# Mutating a minibinder against an actinomycete 2'-5' RNA ligase

The surface this binder covers on a 2'-5' RNA ligase from Actinomycetota is made mostly of strands and loops. It offers a mixture of aromatic rings, charged side chains and exposed backbone, and the 67-residue minibinder meets it with three helices and the loops between them.

Target sequence: MADDESARFAAGQSALVVPVPEAEPRVRDLRNRFDPAARAGVPAHITVVFPFLHGSLVDAATCAALDEIFGRHQYFDVRFDKCGRFPGVLYLAPVPDDPLRRLTDAVVARWPEVRPYGGKYEPHPHLTVAQGQDDTVLDEIESELQPALPFTARVPTVDLVVHNGTAWQHRASFALR

Starting binder: MTKEEIKEEIKELYFSYLKFNGYASTPEEAAEFYKENGAPEGFILFLEVQFGLTREEAEELLKEVFS

Computed backbone of the complex, before any changes:
């Protein structure tokens, strides 16, 4: 209960994420060192929706709806060739990001209550490598990561992950067409 | 849980939400972000279910956390 990761996430939190296994050889060690989500059990990913519904509200009908929604979307490739920054955060930017935004839009159309911030703070798709770091540390991380860029990844699924109070657990995968 | 215990949990959960999405990396940045943007409906709904709160109660507690 009192480890340095459990106080940041709670049982019942859920997220819809795109796993990016092609990123793992490039970012796994960095993410394990610098990203609490990795230490809490989330592999390299791009977030589609967080928070999604409370895990206690996710039932078979919810999963069937997600399967139907995502099954209408074609799988696609993205290229990662640049890092980007938010305050304290280093991320890899997927290009193109429109197919990822469309996955988010489809979920929000079905569950408007999970809509993220709108307007100028509307999130853009990103793969977090490090967070909670000052710029000097982020510069060092970016330098270590740069030789592994660019690379391409395929997005064939969206996964549902649910936090159990200790770690994020995979709950379901939903195939794109 | 006491009201103050719930407020501490809400503070940490909101901070974690912002960190996960890349909007803030320190508690001070999270507080500033909240004052400027509020919280999205999905986060408030999570609080309702997690703590057995009405929408109004969840919104009020969140405001108190950052007051």
């Amino acid at each position: 209960m009192a480890d340095d990761e459990s106080a940041r996430f709670a049982a019942g939190q859920s997220a819809l994420v795109v796993p990016v296994p092609e990123a793992e050889p490039r970012v796994r060690d960095l993410r394990n060192r610098f990203d609490p989500a990795a230490r809490a059990g989330v592999p390299a990913h791009i977030t589609v929706v967080f928070p999604f519904l409370h895990g206690s509200l996710v039932d078979a009908a919810t999963c069937a709806a997600l399967d139907e929604i995502f099954g209408r979307h074609q799988y696609f490739d993205v290229r990662f060739d640049k890092c980007g920054r938010f305050p304290g955060v280093l991320y890899l930017a997927p290009v193109p990001d429109d197919p990822l935004r469309r996955l988010t839009d489809a979920v929000v159309a079905r569950w408007p209550e999970v809509r993220p911030y709108g307007g100028k703070y509307e999130p853009h798709p990103h793969l977090t490598v490090a967070q909670g770091q000052d710029d000097t540390v982020l510069d060092e991380i970016e330098s270590e990561l740069q030789p592994a860029l660019p690379f391409t990844a395929r997005v064939p699924t969206v996964d549902l992950v649910v936090h159990n109070g200790t770690a994020w657990q995979h709950r379901a995968s939903f195939a794109l067409r | 849980m006491t009201k103050e215990e719930i407020k501490e949990e809400i503070k940490e959960l909101y901070f974690s939400y912002l960190k996960f999405n890349g909007y803030a990396s320190t508690p001070e940045e999270a507080a500033e972000f909240y004052k400027e943007n509020g919280a999205p409906e999905g986060f408030i709904l999570f609080l309702e279910v997690q703590f057995g709160l009405t929408r109004e109660e969840a919104e009020e507690l969140l405001k108190e956390v950052f007051s």

Every complex here is a computed model, and every binding outcome is a prediction drawn from those models rather than a measurement. Each trial mutates the working design, the best binder so far, and is compared with it.

## Trial 1: F20A

Binder F20, in helix 1, lies against target F9, A37 and F50. Cutting it back to alanine is predicted to weaken binding greatly, and the variant cannot be placed reliably on the target. A methyl group probably leaves this hydrophobic site unfilled, and F20 stays.

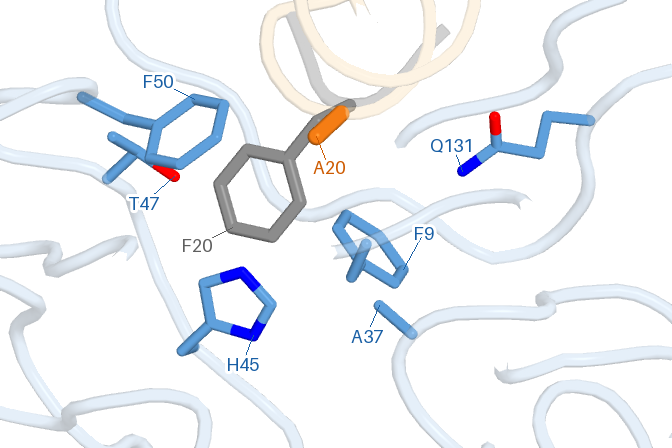
F20A, laid onto the earlier pose near target F9, A37 and F50, with the old side chain gray, the new one orange and target residues blue. In every panel, a dashed line is a polar contact in that particular model; only those that persist from model to model count as bonds in the text.

## Trial 2: E41Q

In helix 3, binder E41 rests against target E113. The calculation disfavors glutamine, and the mutation is dropped. Neutralizing one of two neighboring acids might have been expected to help, but with no dependable model of the new complex, the loss is unexplained.

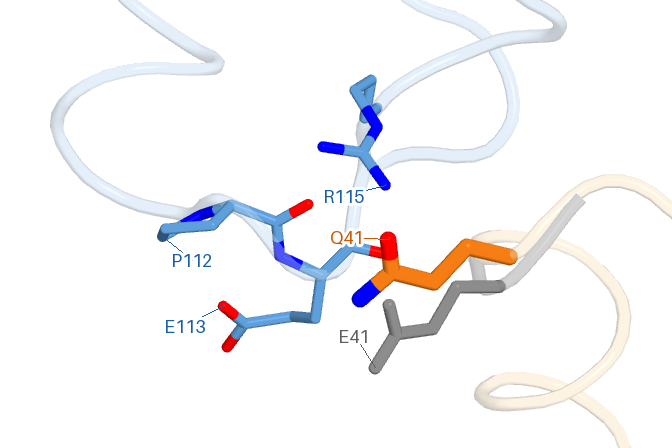
E41Q, laid onto the earlier pose beside target P112, E113 and R115.

## Trial 3: E36K

Binder E36, in helix 2, only grazes target K120. Reversing its charge leaves predicted binding about the same, so the glutamate stays. The lysine finds no steady partner, while binder L45 shifts from target E113 to L57. Charge at position 36 seems to matter little in this design.

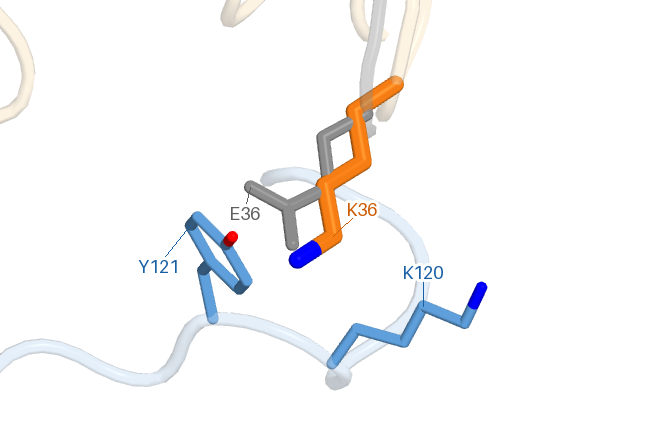
E36K near target K120 and Y121.

## Trial 4: F46S

The ring of binder F46, in helix 3, covers target G12, Q13 and H54. Serine is predicted to diminish binding and is not kept. The variant's position is uncertain, but a small polar side chain presumably cannot replace that broad contact.

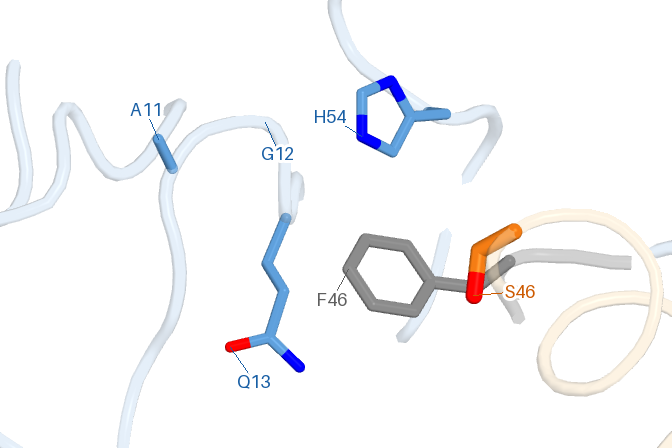
F46S beside target G12, Q13 and H54.

## Trial 5: S16G/F33H/F43V

Binder S16 in helix 1 hydrogen-bonds to the backbone of target R8, F33 in helix 2 meets target Y117 and Y121, and F43 in helix 3 brushes target P51. Together the mutations are predicted to weaken binding, and all are dropped. No reliable pose emerges. Losing a hydroxyl and some hydrophobic bulk could each contribute, but the effects cannot be separated.

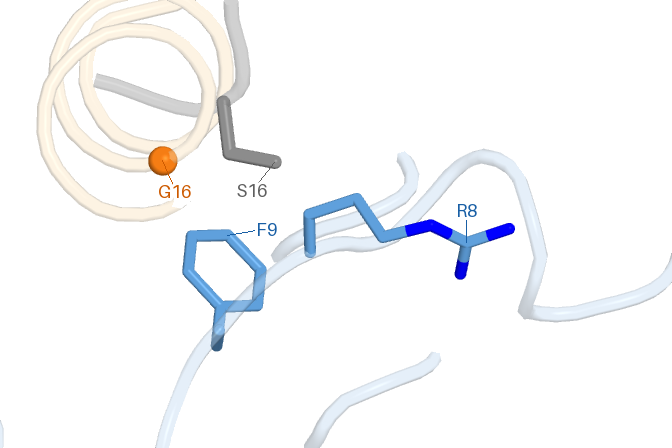
S16G beside target R8 and F9.

## Trial 6: E8K/K19I/F46W

In helix 1, binder E8 has no steady target contact and K19 just reaches target Q131. Binder F46 covers target G12, Q13 and H54. This combination is predicted to boost binding greatly and becomes the working design.

W46 keeps the old contacts and adds a hydrogen bond to the backbone of target G12, plausibly through the indole NH that phenylalanine lacks. I19 meets target A7 and makes a backbone hydrogen bond to target Q131. K8 has no steady partner, and binder N37 loses its packing against target Y121. The contacts point to positions 19 and 46, though neither is isolated.

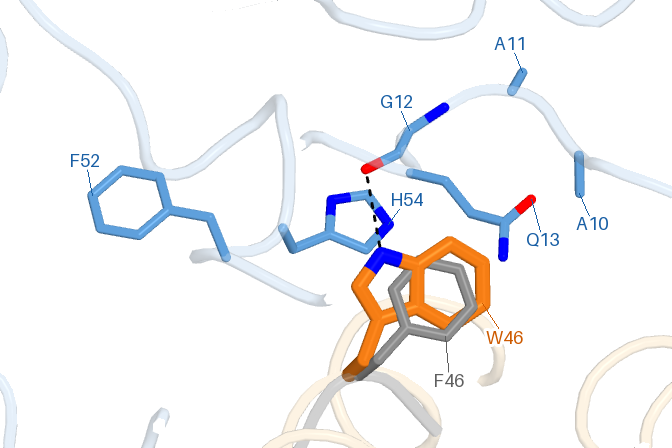
F46W with target G12, Q13, F52 and H54.

## Trial 7: Y14V

Binder Y14, in helix 1, makes only glancing contact with target Y117. Valine is disfavored by the calculation and set aside. It has no steady target contact, and although binder L13 and S16 gain contacts near the target's N-terminus, I19 loses its bond to target Q131 and F20 loses target T47 and F50. The tyrosine may help position helix 1.

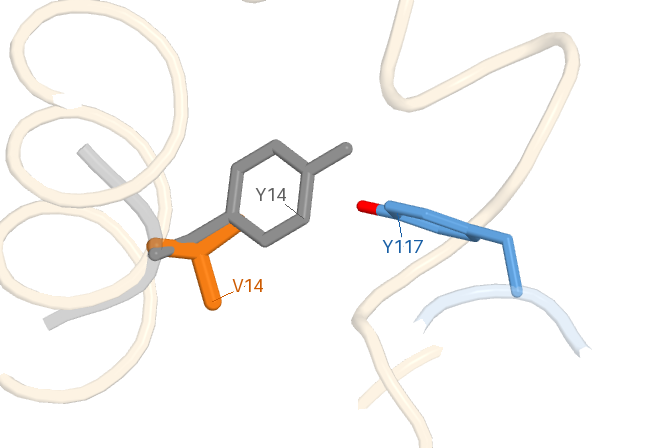
Y14V near target Y117.

## Trial 8: L13W

Binder L13, also in helix 1, lightly touches target R8, A10 and Q13. Tryptophan is predicted to diminish binding sharply, so leucine remains. The new ring only skims target R8 and Q13, and binder S16 loses target A7. These small changes hardly explain so large an effect; the indole may be too bulky for the space.

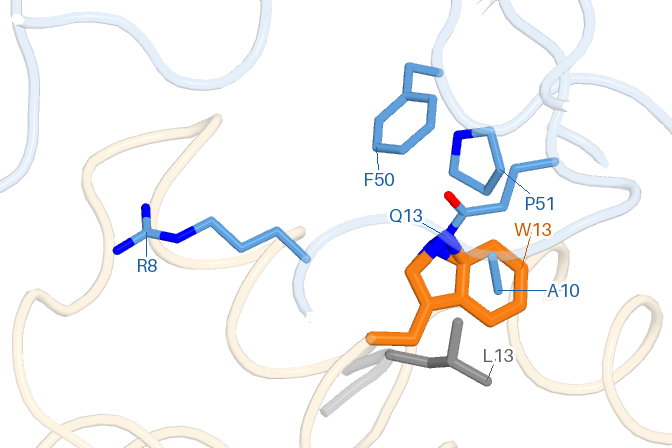
L13W among target R8, A10, Q13 and F50.

## Trial 9: E12Q

Binder E12, in helix 1, forms a salt bridge with target R8. The calculation favors the neutral glutamine, which joins the working design.

Q12 still lies against target R8, now with a backbone-to-backbone hydrogen bond, and also bonds to the backbone of target D3. Binder K8 gains target D4 and F15 gains target E5 and A7, while Y17 loses target Y117. Because the target's D3, D4 and E5 are all acidic, removing a negative charge may let that segment settle closer.

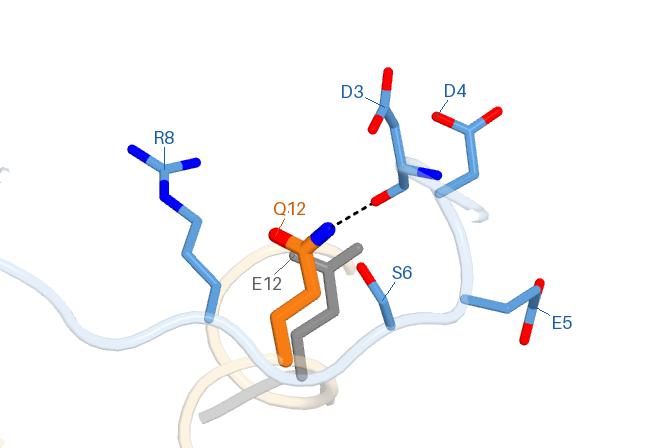
E12Q with target D3, D4, E5 and R8.

## Trial 10: G22S

Binder G22, in the loop after helix 1, sits just within reach of target F86, V89, H126, T128 and Q131. Serine is predicted to strengthen binding and is carried forward. It packs against target V89 and hydrogen-bonds to T128, which apparently outweighs the contacts lost between binder F15 and target E5 and between binder Y23 and target Y121.

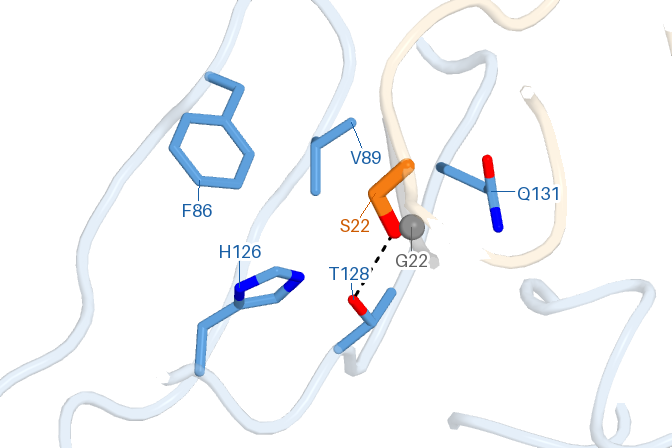
G22S near target V89, H126 and T128.

## Trial 11: S16G/Y17M/P40D

Binder S16 touches target R8 and F9 and hydrogen-bonds to Q13 and the R8 backbone. Its neighbor Y17 lies on target F50 and P51, and binder P40, in the loop before helix 3, meets target Y117. Predicted binding is essentially unchanged, and the working design stands.

G16 loses the hydrogen bonds, M17 keeps the tyrosine's partners, and D40 touches target P116 as well as Y117. Gains elsewhere, including a salt bridge from binder K11 to target E5, may offset the losses.

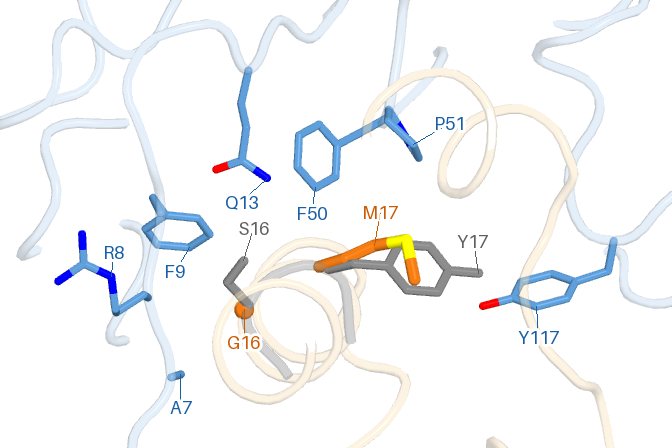
S16G and Y17M with target R8, F9, Q13, F50 and P51.

## Trial 12: K8E/S16N/N37E

Binder K8 touches target D4, and S16 bonds to target R8 and Q13. Binder N37, in helix 2, lies against target Y117 and Y121, with a backbone hydrogen bond to the former. The set is predicted to weaken binding and is discarded.

E8 leaves target D4, N16 keeps the bond to target R8 but not Q13, and E37 bonds instead to the backbone of target K120. Binder Q12 also loses target D3 and R8. Repulsion between E8 and the target's acidic N-terminus is one plausible cause.

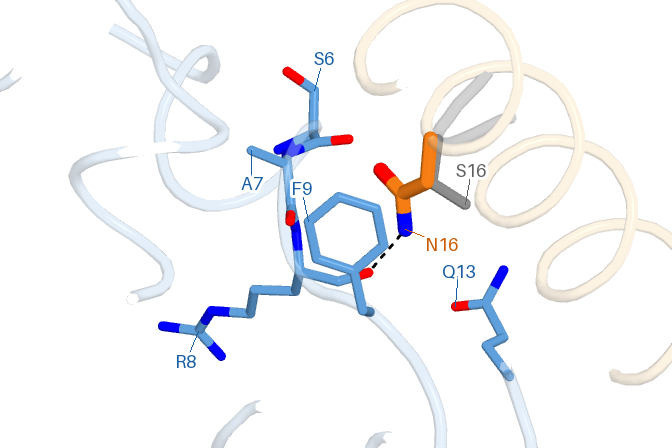
S16N beside target A7, R8, F9 and Q13.

## Trial 13: P40D

Binder P40, which rests on target Y117, now changes alone. Aspartate is disfavored by the calculation, so proline stays. D40 keeps target Y117 and adds P116, and binder S22 gains target F86, so the contacts do not explain the loss. Proline may help shape the loop, and the accompanying mutations in trial 11 may have compensated for its removal.

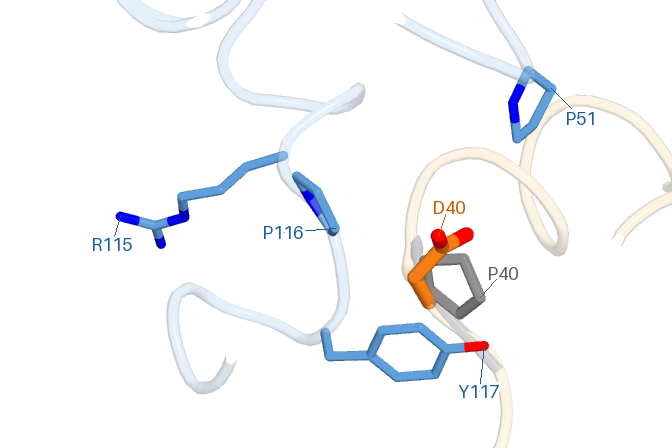
P40D near target P116 and Y117.

## Trial 14: N37Y

Tyrosine replaces binder N37 against target Y117 and Y121. The calculation shows no clear preference, and asparagine is retained. Y37 touches both rings without the backbone hydrogen bond, while binder Y17 and Y23 regain target Y117 and Y121, respectively. Added packing may balance the lost bond.

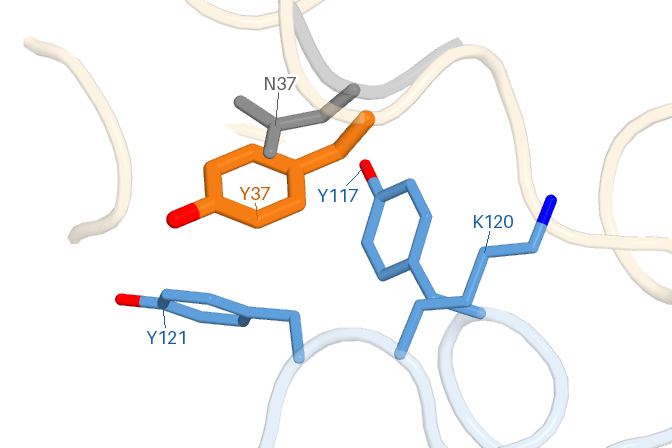
N37Y with target Y117, K120 and Y121.

## Trial 15: K8E/I19K/W46F

These mutations undo trial 6. Binder K8 touches target D4, I19 meets target A7, P36 and Q131, and W46 covers target G12, Q13 and H54. The reversal is predicted to diminish binding and is not adopted.

E8 loses target D4, K19 loses target A7, and F46 keeps its packing but not the bond to target G12. Binder Q12 again lets go of target D3 and R8. Trial 12 shares both that loss and K8E, suggesting that an acid at position 8 pushes the target's N-terminus away, although K8E is never tested alone.

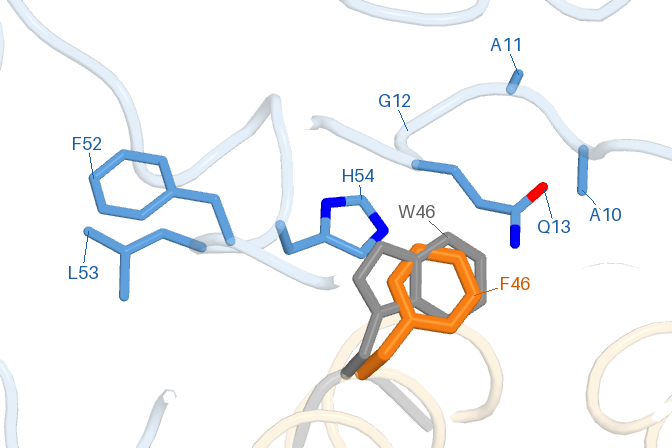
W46F beside target G12, Q13 and H54.

## Trial 16: F20L/N37L/E41N

Binder F20 now sits among target F9, A15, V42, T47, F50 and W168, while N37 meets target Y117 and Y121 and E41 meets target E113. The calculation strongly disfavors this combination, and it is dropped.

L20 retains only target F9, F50 and W168. L37 loses the backbone hydrogen bond, and N41 bonds to the backbone of target E113. An underfilled site at position 20 would agree with trial 1, but the other mutations may share the cost, since E41Q alone is also disfavored.

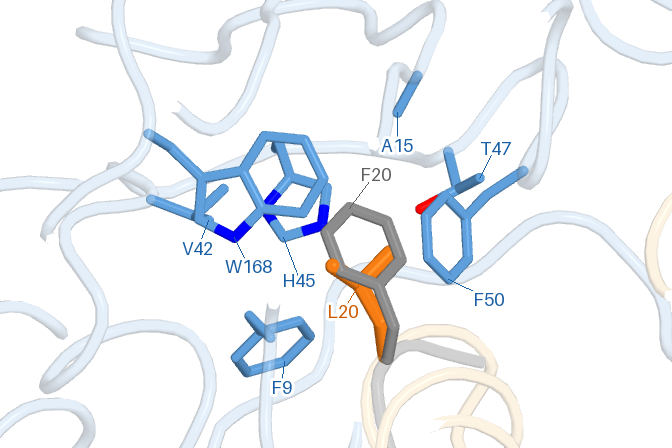
F20L among target F9, A15, V42, T47, F50 and W168.

## Trial 17: Y17M

Binder Y17, lying on target F50 and P51, is replaced on its own. Methionine makes little difference to predicted binding, and tyrosine stays. M17 keeps both contacts, suggesting that hydrophobic surface matters more here than the ring or its hydroxyl.

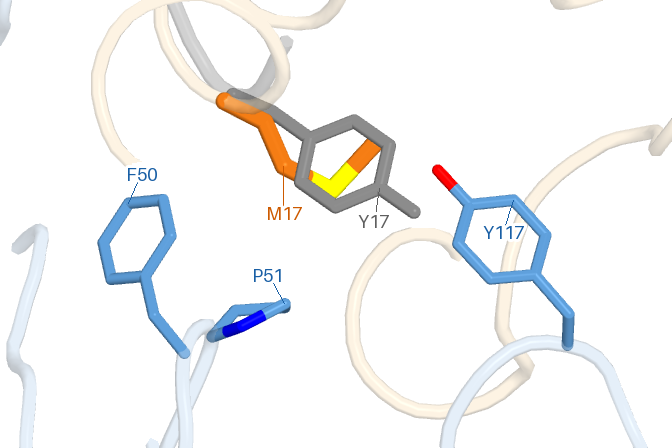
Y17M near target F50, P51 and Y117.

## E8K/E12Q/K19I/G22S/F46W together

The best design carries the mutations from trials 6, 9 and 10. It is predicted to bind far more strongly than the starting binder, and its interface is modeled with confidence.

Final binder: MTKEEIKKEIKQLYFSYLIFNSYASTPEEAAEFYKENGAPEGFILWLEVQFGLTREEAEELLKEVFS

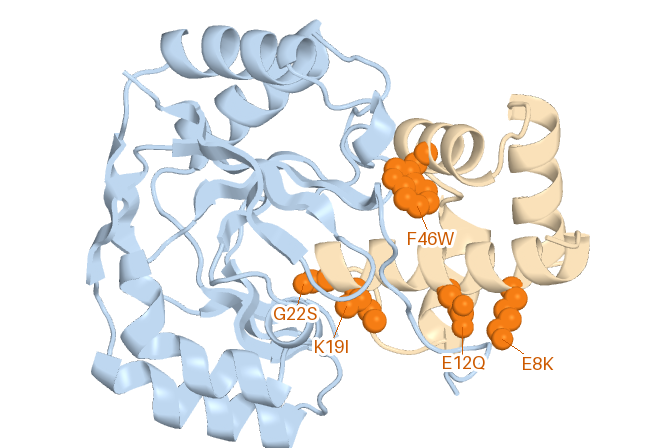
The final complex, target pale blue and binder pale orange, with the side chains of E8K/E12Q/K19I/G22S/F46W as orange spheres.

The predictions favor a binder with aromatic anchors: F20 in the hydrophobic site around target F9, F50 and W168, and a large ring at position 46 over target G12, Q13 and H54. Tryptophan there adds a backbone hydrogen bond, though it is favored only as part of a set with K8 and I19. Around these anchors, the models prefer neutral polar side chains, with glutamine at binder position 12 beside the target's acidic N-terminus and serine at 22 reaching target T128. Binder F33 and N37 cover target Y117 and Y121, and there is room for methionine at binder position 17, lysine at 36 or tyrosine at 37.

The predictions argue against shrinking either anchor, putting tryptophan at binder position 13, or placing an acid at 12 and perhaps at 8. They also favor keeping binder Y14, P40 and E41, whose modest contacts understate the predicted cost of the replacements tried.